# Tuning a minibinder against ribosomal protein bL21

The target is large ribosomal subunit protein bL21 from Bacteria candidate phyla.

Target sequence: MFAVVDMKGFQERVSEGQKIRIPRLKEETGAKVVFEQVLLLSKDSAVTVGTPTVAGASVEAKVLEHTRGDKIRVVKQRRRKRYRRVKGHRQEYTEIEIVKIAV

Starting binder sequence: GEKAYPGMTDDEVILIARALRKYARKVLKEVKKAKSKKARKKIKKQFRRMMRTLRRILIDGMRSSSPEAKAEAKKFEKLMREVINQ

Modelled complex:
């Protein structure tokens, strides 16, 4: 059984017990979050496509931790010289555990 | 401990591709019945939003090259393009 869920603009396939990293949520570590925007549900060899969501379906997740990703280079190009200036940036993420796919 | 996130089986791919094709067929019917260009554009915009995610999930879930699974996905892709081209 799995669901395709929209988690505040981040869409991904999820299964119960799965740990995934998504863009930073506002909820604190240990909090439970419920996502109701279920786009597709696959259960017992049956697939339901939402119109736009699957009615009565939801995904409960637990916030495990907030993290920052690896440093990436942000390139700003200037035309006057042949060299480029690079800035460091780190994306913020939240690791969640999928506790339950409710139908 | 983290549970491995398995790819989809060929049977799951086929079932999802058929469900998506059925959904696209319904949308195609609705687009063809639309009374205005504005209504048609709205239906297609919603359809494209759904397909951006669900098509990606289908393609990512296909790890084997089963001819049957590929054929079903191809049938869905063709119908999806027909909806968009209305």
């Amino acid at each position: 059984m799995f669901a395709v869920v929209d988690m505040k603009g981040f869409q991904e396939r999820v299964s119960e017990g799965q740990k995934i990293r998504i863009p930073r949520l506002k909820e604190e570590t240990g909090a439970k979050v419920v996502f109701e925007q279920v786009l597709l549900l696959s259960k017992d060899s049956a697939v339901t496509v939402g119109t736009p969501t699957v009615a009565g379906a939801s995904v409960e997740a637990k916030v495990l931790e907030h993290t920052r990703g690896d440093k990436i280079r942000v390139v700003k190009q200037r035309r006057r010289k042949r060299y480029r200036r690079v800035k460091g940036h780190r994306q913020e993420y939240t690791e969640i555990e999928i506790v339950k796919i409710a139908v | 401990g983290e549970k491995a996130y398995p790819g989809m089986t060929d049977d799951e791919v086929i079932l999802i591709a058929r469900a998506l094709r059925k959904y696209a067929r319904k949308v195609l019917k609705e687009v063809k019945k639309a009374k205005s260009k504005k209504a048609r554009k709205k239906i297609k915009k919603q359809f494209r939003r759904m397909m951006r995610t669900l098509r990606r999930i289908l393609i990512d879930g296909m790890r084997s090259s089963s001819p049957e699974a590929k054929a079903e996905a191809k049938k869905f892709e063709k119908l999806m393009r027909e909806v968009i081209n209305q």

Every structure here is computed, and every binding outcome is inferred from those models rather than measured.

## The first helix and its neighbors

Step 1 mutates the binder's leucine 15 to valine and leucine 20 to asparagine, which makes for a far worse predicted binder. In the starting design, these first-helix leucines rest against target Ser45 and Val49, respectively. The variant cannot be placed reliably on the target. A polar amide beside a valine is a plausible liability, but either mutation could be responsible. The starting sequence remains the working design.

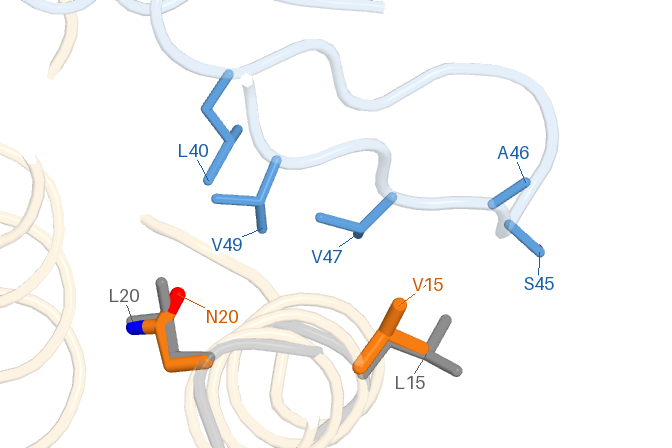
Leucine 15 to valine and leucine 20 to asparagine, overlaid on the earlier pose near target Ser45, Val47 and Val49, with old side chains gray, new ones orange and target residues blue. Here and below, any dashes link polar atoms that lie close in one sampled model; the text counts only contacts that most of the models share.

Step 2 changes leucine 20 to phenylalanine and isoleucine 57 to glutamate, and the variant is predicted to bind about as well as the working design. Phe20 keeps target Val49 and also reaches Leu40. On the second helix, Ile57 lay against target Val4 and Arg13, while Glu57 meets target Val4 and Glu12 and hydrogen bonds to the Arg13 backbone. Binder Arg56 gains a hydrogen bond to target Gln11, and binder Leu58 picks up target Phe2 and Val4. The extra contacts bring no net gain, and neither mutation is kept.

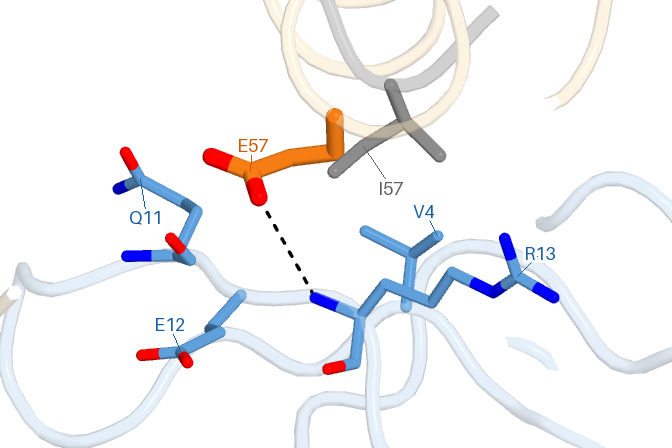
Isoleucine 57 to glutamate, with target Val4, Gln11, Glu12 and Arg13.

Step 3 is tyrosine 23 to aspartate, and predicted binding deteriorates sharply. Tyr23, on the first helix, covers target Val49, whereas Asp23 makes no lasting contact. Binder Leu54 gains target Leu39, but a short, charged side chain is probably a poor substitute for a ring over a hydrophobic surface.

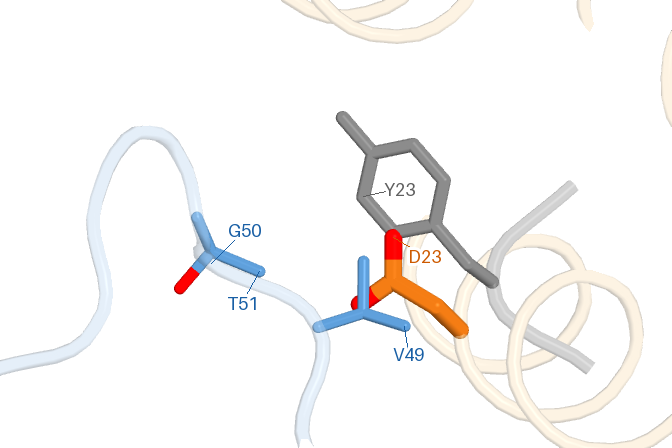
Tyrosine 23 to aspartate, with target Val49, Gly50 and Thr51.

In step 4, lysine 3 to glycine with leucine 20 to tyrosine greatly lowers predicted binding. Lys3 sits in a binder loop with no stable hold on the target, so suspicion falls on position 20 and its contact with target Val49. The model finds no convincing bound arrangement, leaving no new contacts to inspect.

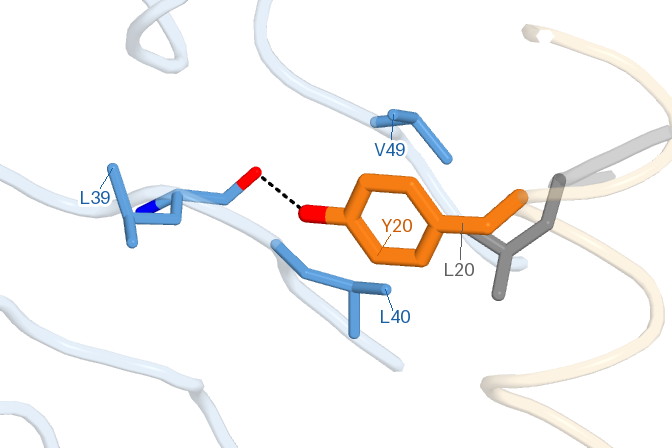
Leucine 20 to tyrosine, with target Leu39, Leu40 and Val49.

Step 5 pairs glutamate 12 to tyrosine with leucine 20 to tyrosine, making for a much worse binder in the prediction. The binder's Glu12, on the first helix, only grazes target Phe2, and the variant again has no dependable placement. Tyr20 is common to both failures, though never tested alone. Since phenylalanine is tolerated in step 2, the trouble may be the cost of burying tyrosine's hydroxyl.

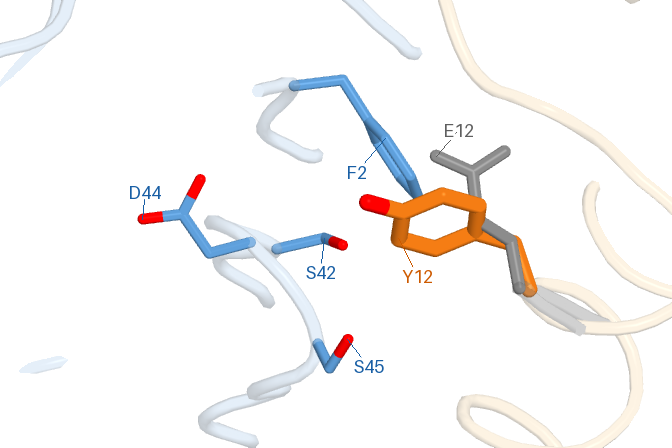
Binder glutamate 12 to tyrosine, with target Phe2, Ser42, Asp44 and Ser45.

Step 6 changes methionine 8 to glutamine and glutamate 12 to asparagine. Set against the working design, this is a weaker predicted binder. Loop residue Met8 leans on target Phe2, and Gln8 lets go of it. Asn12 now sits against that ring, but a small amide may not replace methionine's hydrophobic cover.

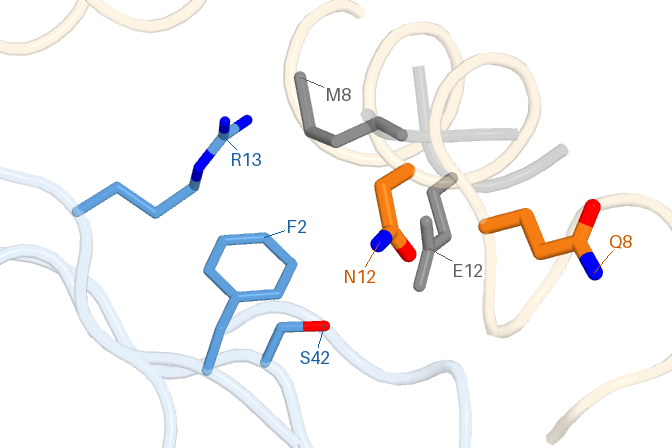
Methionine 8 to glutamine and glutamate 12 to asparagine, with target Phe2, Arg13 and Ser42.

Step 7 is leucine 15 to valine alone, and modelled binding deteriorates. The contact shifts from target Ser45 to Val47, suggesting that position 15 is more useful against the Ser45 loop. The loss is smaller than in step 1, which implies that Asn20 adds damage there.

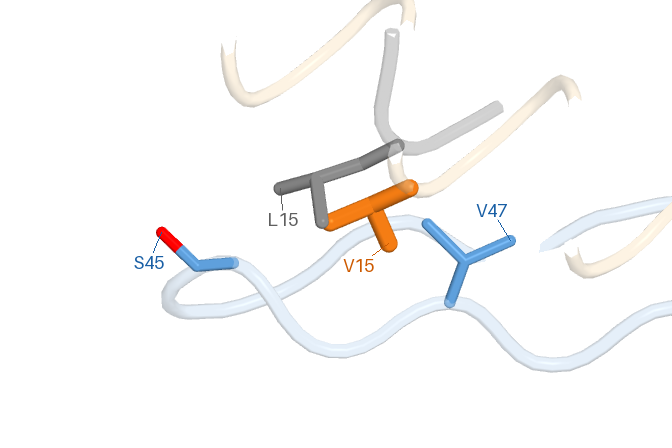
Leucine 15 to valine, with target Ser45 and Val47.

## The patch around target Leu39, Leu40 and Val49

In step 8, tyrosine 23 to phenylalanine lowers predicted binding. Phe23 retains target Val49 and adds Thr51, while binder Glu12 forms a salt bridge with target Arg13. These contacts do not explain the loss. Only the hydroxyl has been removed, so a polar group on the ring may matter here.

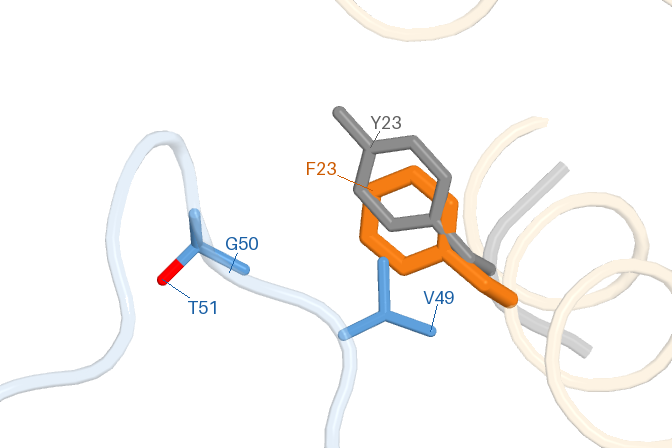
Tyrosine 23 to phenylalanine, with target Val49, Gly50 and Thr51.

Step 9, leucine 20 to arginine plus leucine 54 to glutamine, makes for a far worse predicted binder. Leu20 normally meets target Val49, and Leu54, on the second helix, meets target Val4 and Leu40. No trustworthy complex emerges for the variant. Charged and polar groups would probably shed water here without finding partners, although their separate effects are unknown.

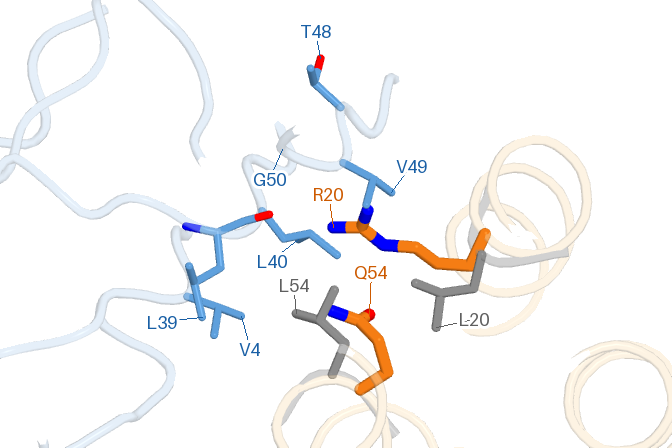
Leucine 20 to arginine and leucine 54 to glutamine, overlaid on the earlier pose near target Val4, Leu39, Leu40 and Val49.

Step 10 changes methionine 50 to isoleucine, and the variant is expected to bind more weakly than the working design. Met50, on the second helix, spans target Leu39 and Pro52, but Ile50 holds only Pro52. Branching close to the backbone may leave it the wrong shape to reach Leu39.

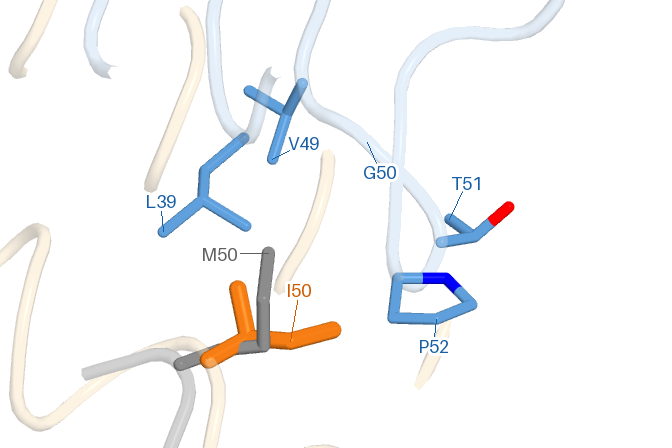
Methionine 50 to isoleucine, with target Leu39, Val49 and Pro52.

Step 11 is tyrosine 23 to methionine, and computed binding falls steeply. Both side chains touch target Val49, so the contact alone offers no explanation. A flat, rigid ring may cover this spot in a way that a flexible chain cannot.

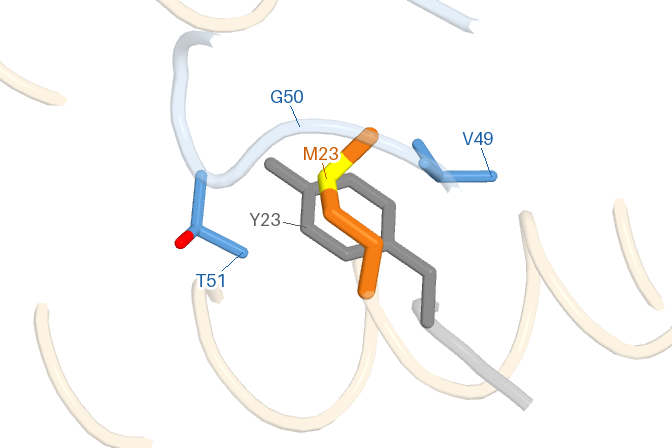
Tyrosine 23 to methionine, with target Val49, Gly50 and Thr51.

## The target strands carrying Arg13 and Val47

In step 12, isoleucine 57 to methionine greatly lowers predicted binding. Met57 keeps target Val4 but loses Arg13, while binder Thr53 gains a hydrogen bond to target Gln11. Methionine may fit poorly against these strands, but so modest a change in contacts does not establish why the drop is large.

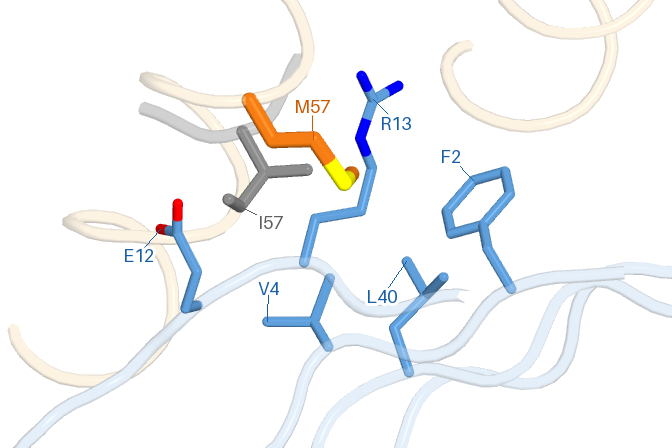
Isoleucine 57 to methionine, with target Phe2, Val4, Glu12 and Arg13.

Step 13 combines leucine 20 to methionine with arginine 56 to tyrosine, making for a worse predicted binder. Met20 only brushes target Val49, where leucine sat firmly. Arg56, on the second helix, had a hydrogen bond to the target's Gln11 backbone and a salt bridge with target Glu12, and the uncharged Tyr56 keeps neither. Either the looser packing or the lost polar links could account for the result.

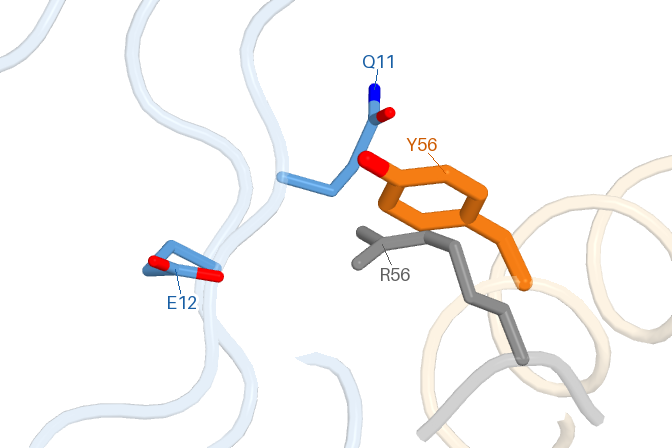
Arginine 56 to tyrosine, with target Gln11 and Glu12.

Step 14 changes alanine 19 to leucine, giving a far weaker predicted binder than the working design. Ala19 puts its methyl group against target Val47, and with leucine the model cannot settle on a binding position. The first helix probably lies too close to the target here to admit a larger side chain.

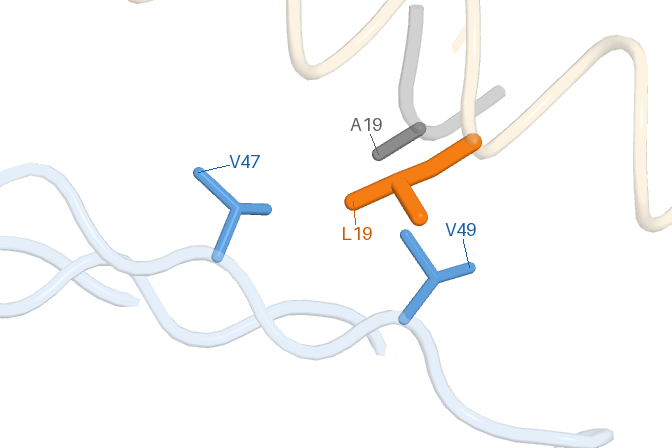
Alanine 19 to leucine, with target Val47 and Val49.

Step 15 is glycine 1 to alanine with isoleucine 57 to valine, and predicted binding is essentially unchanged. Position 1 has no persistent target contact in either form. Val57 keeps target Val4 and gives up Arg13, just as Met57 does, so that lost contact is unlikely to explain step 12 by itself. Side-chain shape may matter more. The working design is still the starting sequence.

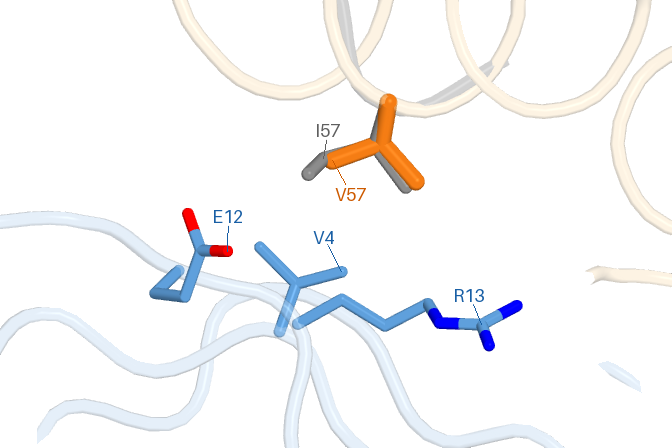
Isoleucine 57 to valine, with target Val4, Glu12 and Arg13.

## Where both helices face target Leu39 and Val49

In step 16, tyrosine 23 to leucine with leucine 54 to tyrosine sharply lowers modelled binding. Leu23 merely skims target Val49 and Thr51. Tyr54 loses target Val4, keeps Leu40, adds Leu39 and Val49, and hydrogen bonds to the Leu39 backbone. Binder Glu12 also gains a salt bridge with target Arg13. Removing the ring at 23 is costly in steps 3 and 11 and may be enough here, so Tyr54's own effect is unresolved.

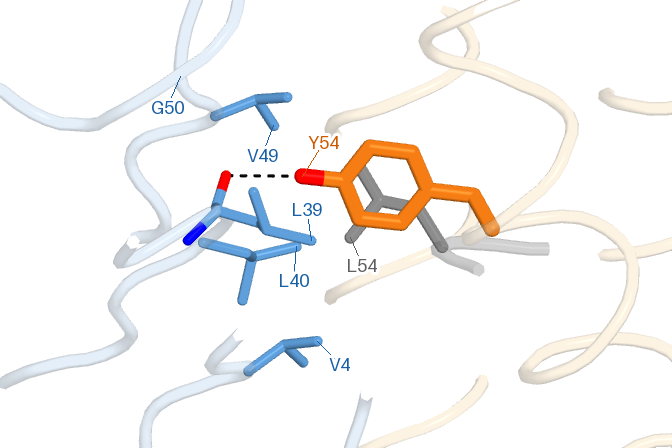
Leucine 54 to tyrosine, with target Val4, Leu39, Leu40 and Val49.

Step 17, methionine 50 to leucine, makes for a better predicted binder. Leu50 keeps target Leu39 and releases Pro52, the reverse of Ile50. Together, these variants suggest that Leu39 is the more valuable partner, and leucine may engage it with less flexibility to give up than methionine. Leu50 enters the working design.

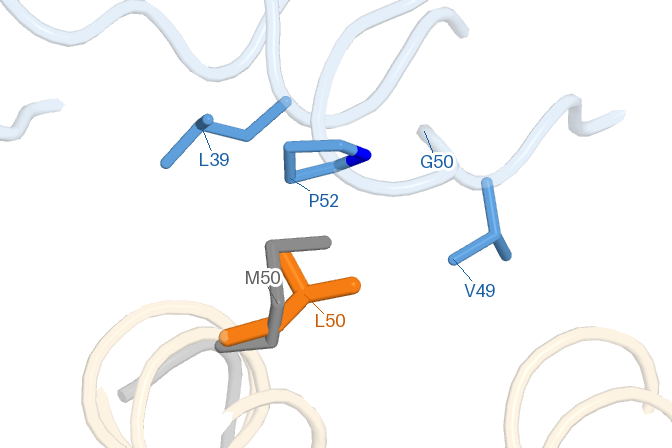
Methionine 50 to leucine, with target Leu39, Val49 and Pro52.

Step 18 adds leucine 15 to proline and tyrosine 23 to histidine. Set against the Leu50 working design, this is a stronger predicted binder. Pro15 preserves the contact with target Ser45. Tyr23 touches target Val49 and Thr51 in this background, whereas His23 keeps only Val49, and binder Leu54 gains target Leu39. Proline may be tolerated because it lies near the start of the helix, and histidine still offers a ring with polar atoms. Neither can be credited separately, and both are carried forward.

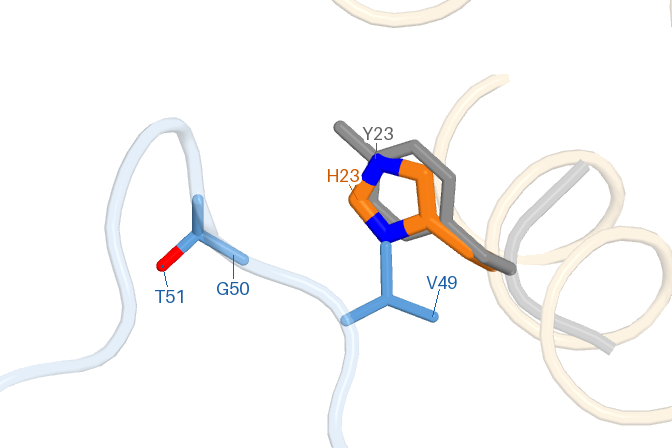
Tyrosine 23 to histidine, with target Val49, Gly50 and Thr51.

## The interface as a whole

The best design carries Pro15, His23 and Leu50. It is predicted to bind far better than the start, with a confidently modelled interface.

Final binder sequence: GEKAYPGMTDDEVIPIARALRKHARKVLKEVKKAKSKKARKKIKKQFRRLMRTLRRILIDGMRSSSPEAKAEAKKFEKLMREVINQ

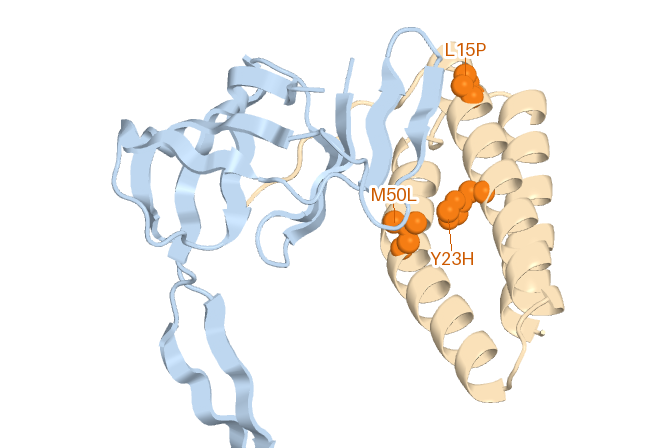
The final complex, with the target pale blue, the binder pale orange and side chains that differ from the start as orange spheres.

The predictions favor closely fitted hydrophobic cover over the target's Phe2, Val4, Leu39, Leu40, Val47 and Val49. From the binder's loop and first helix, that means Met8 and Ile16 on target Phe2, a small Ala19 against target Val47, and a nonpolar residue such as Leu20 on target Val49. Position 23 does best with a ring bearing a polar group, tyrosine or histidine, and position 15 with a residue that stays against target Ser45, leucine or proline.

On the second helix, the models favor Leu50 on target Leu39 and retain Leu54 across target Val4, Leu39 and Leu40. Position 57 covers target Val4 with isoleucine, though valine and glutamate are each tolerated alongside another mutation. Hydrogen bonds run from binder Arg56 to the target's Gln11 backbone and from the binder's Pro6 backbone to target Arg13.

The single mutations argue against bulk at 19, valine at 15, isoleucine at 50, methionine at 57, and a ringless or wholly nonpolar residue at 23. Less directly, the paired mutations argue against polar or charged groups at 20. Several variants gain contacts without gaining predicted affinity, so the fit of each side chain appears to count for more than how much of the target it touches.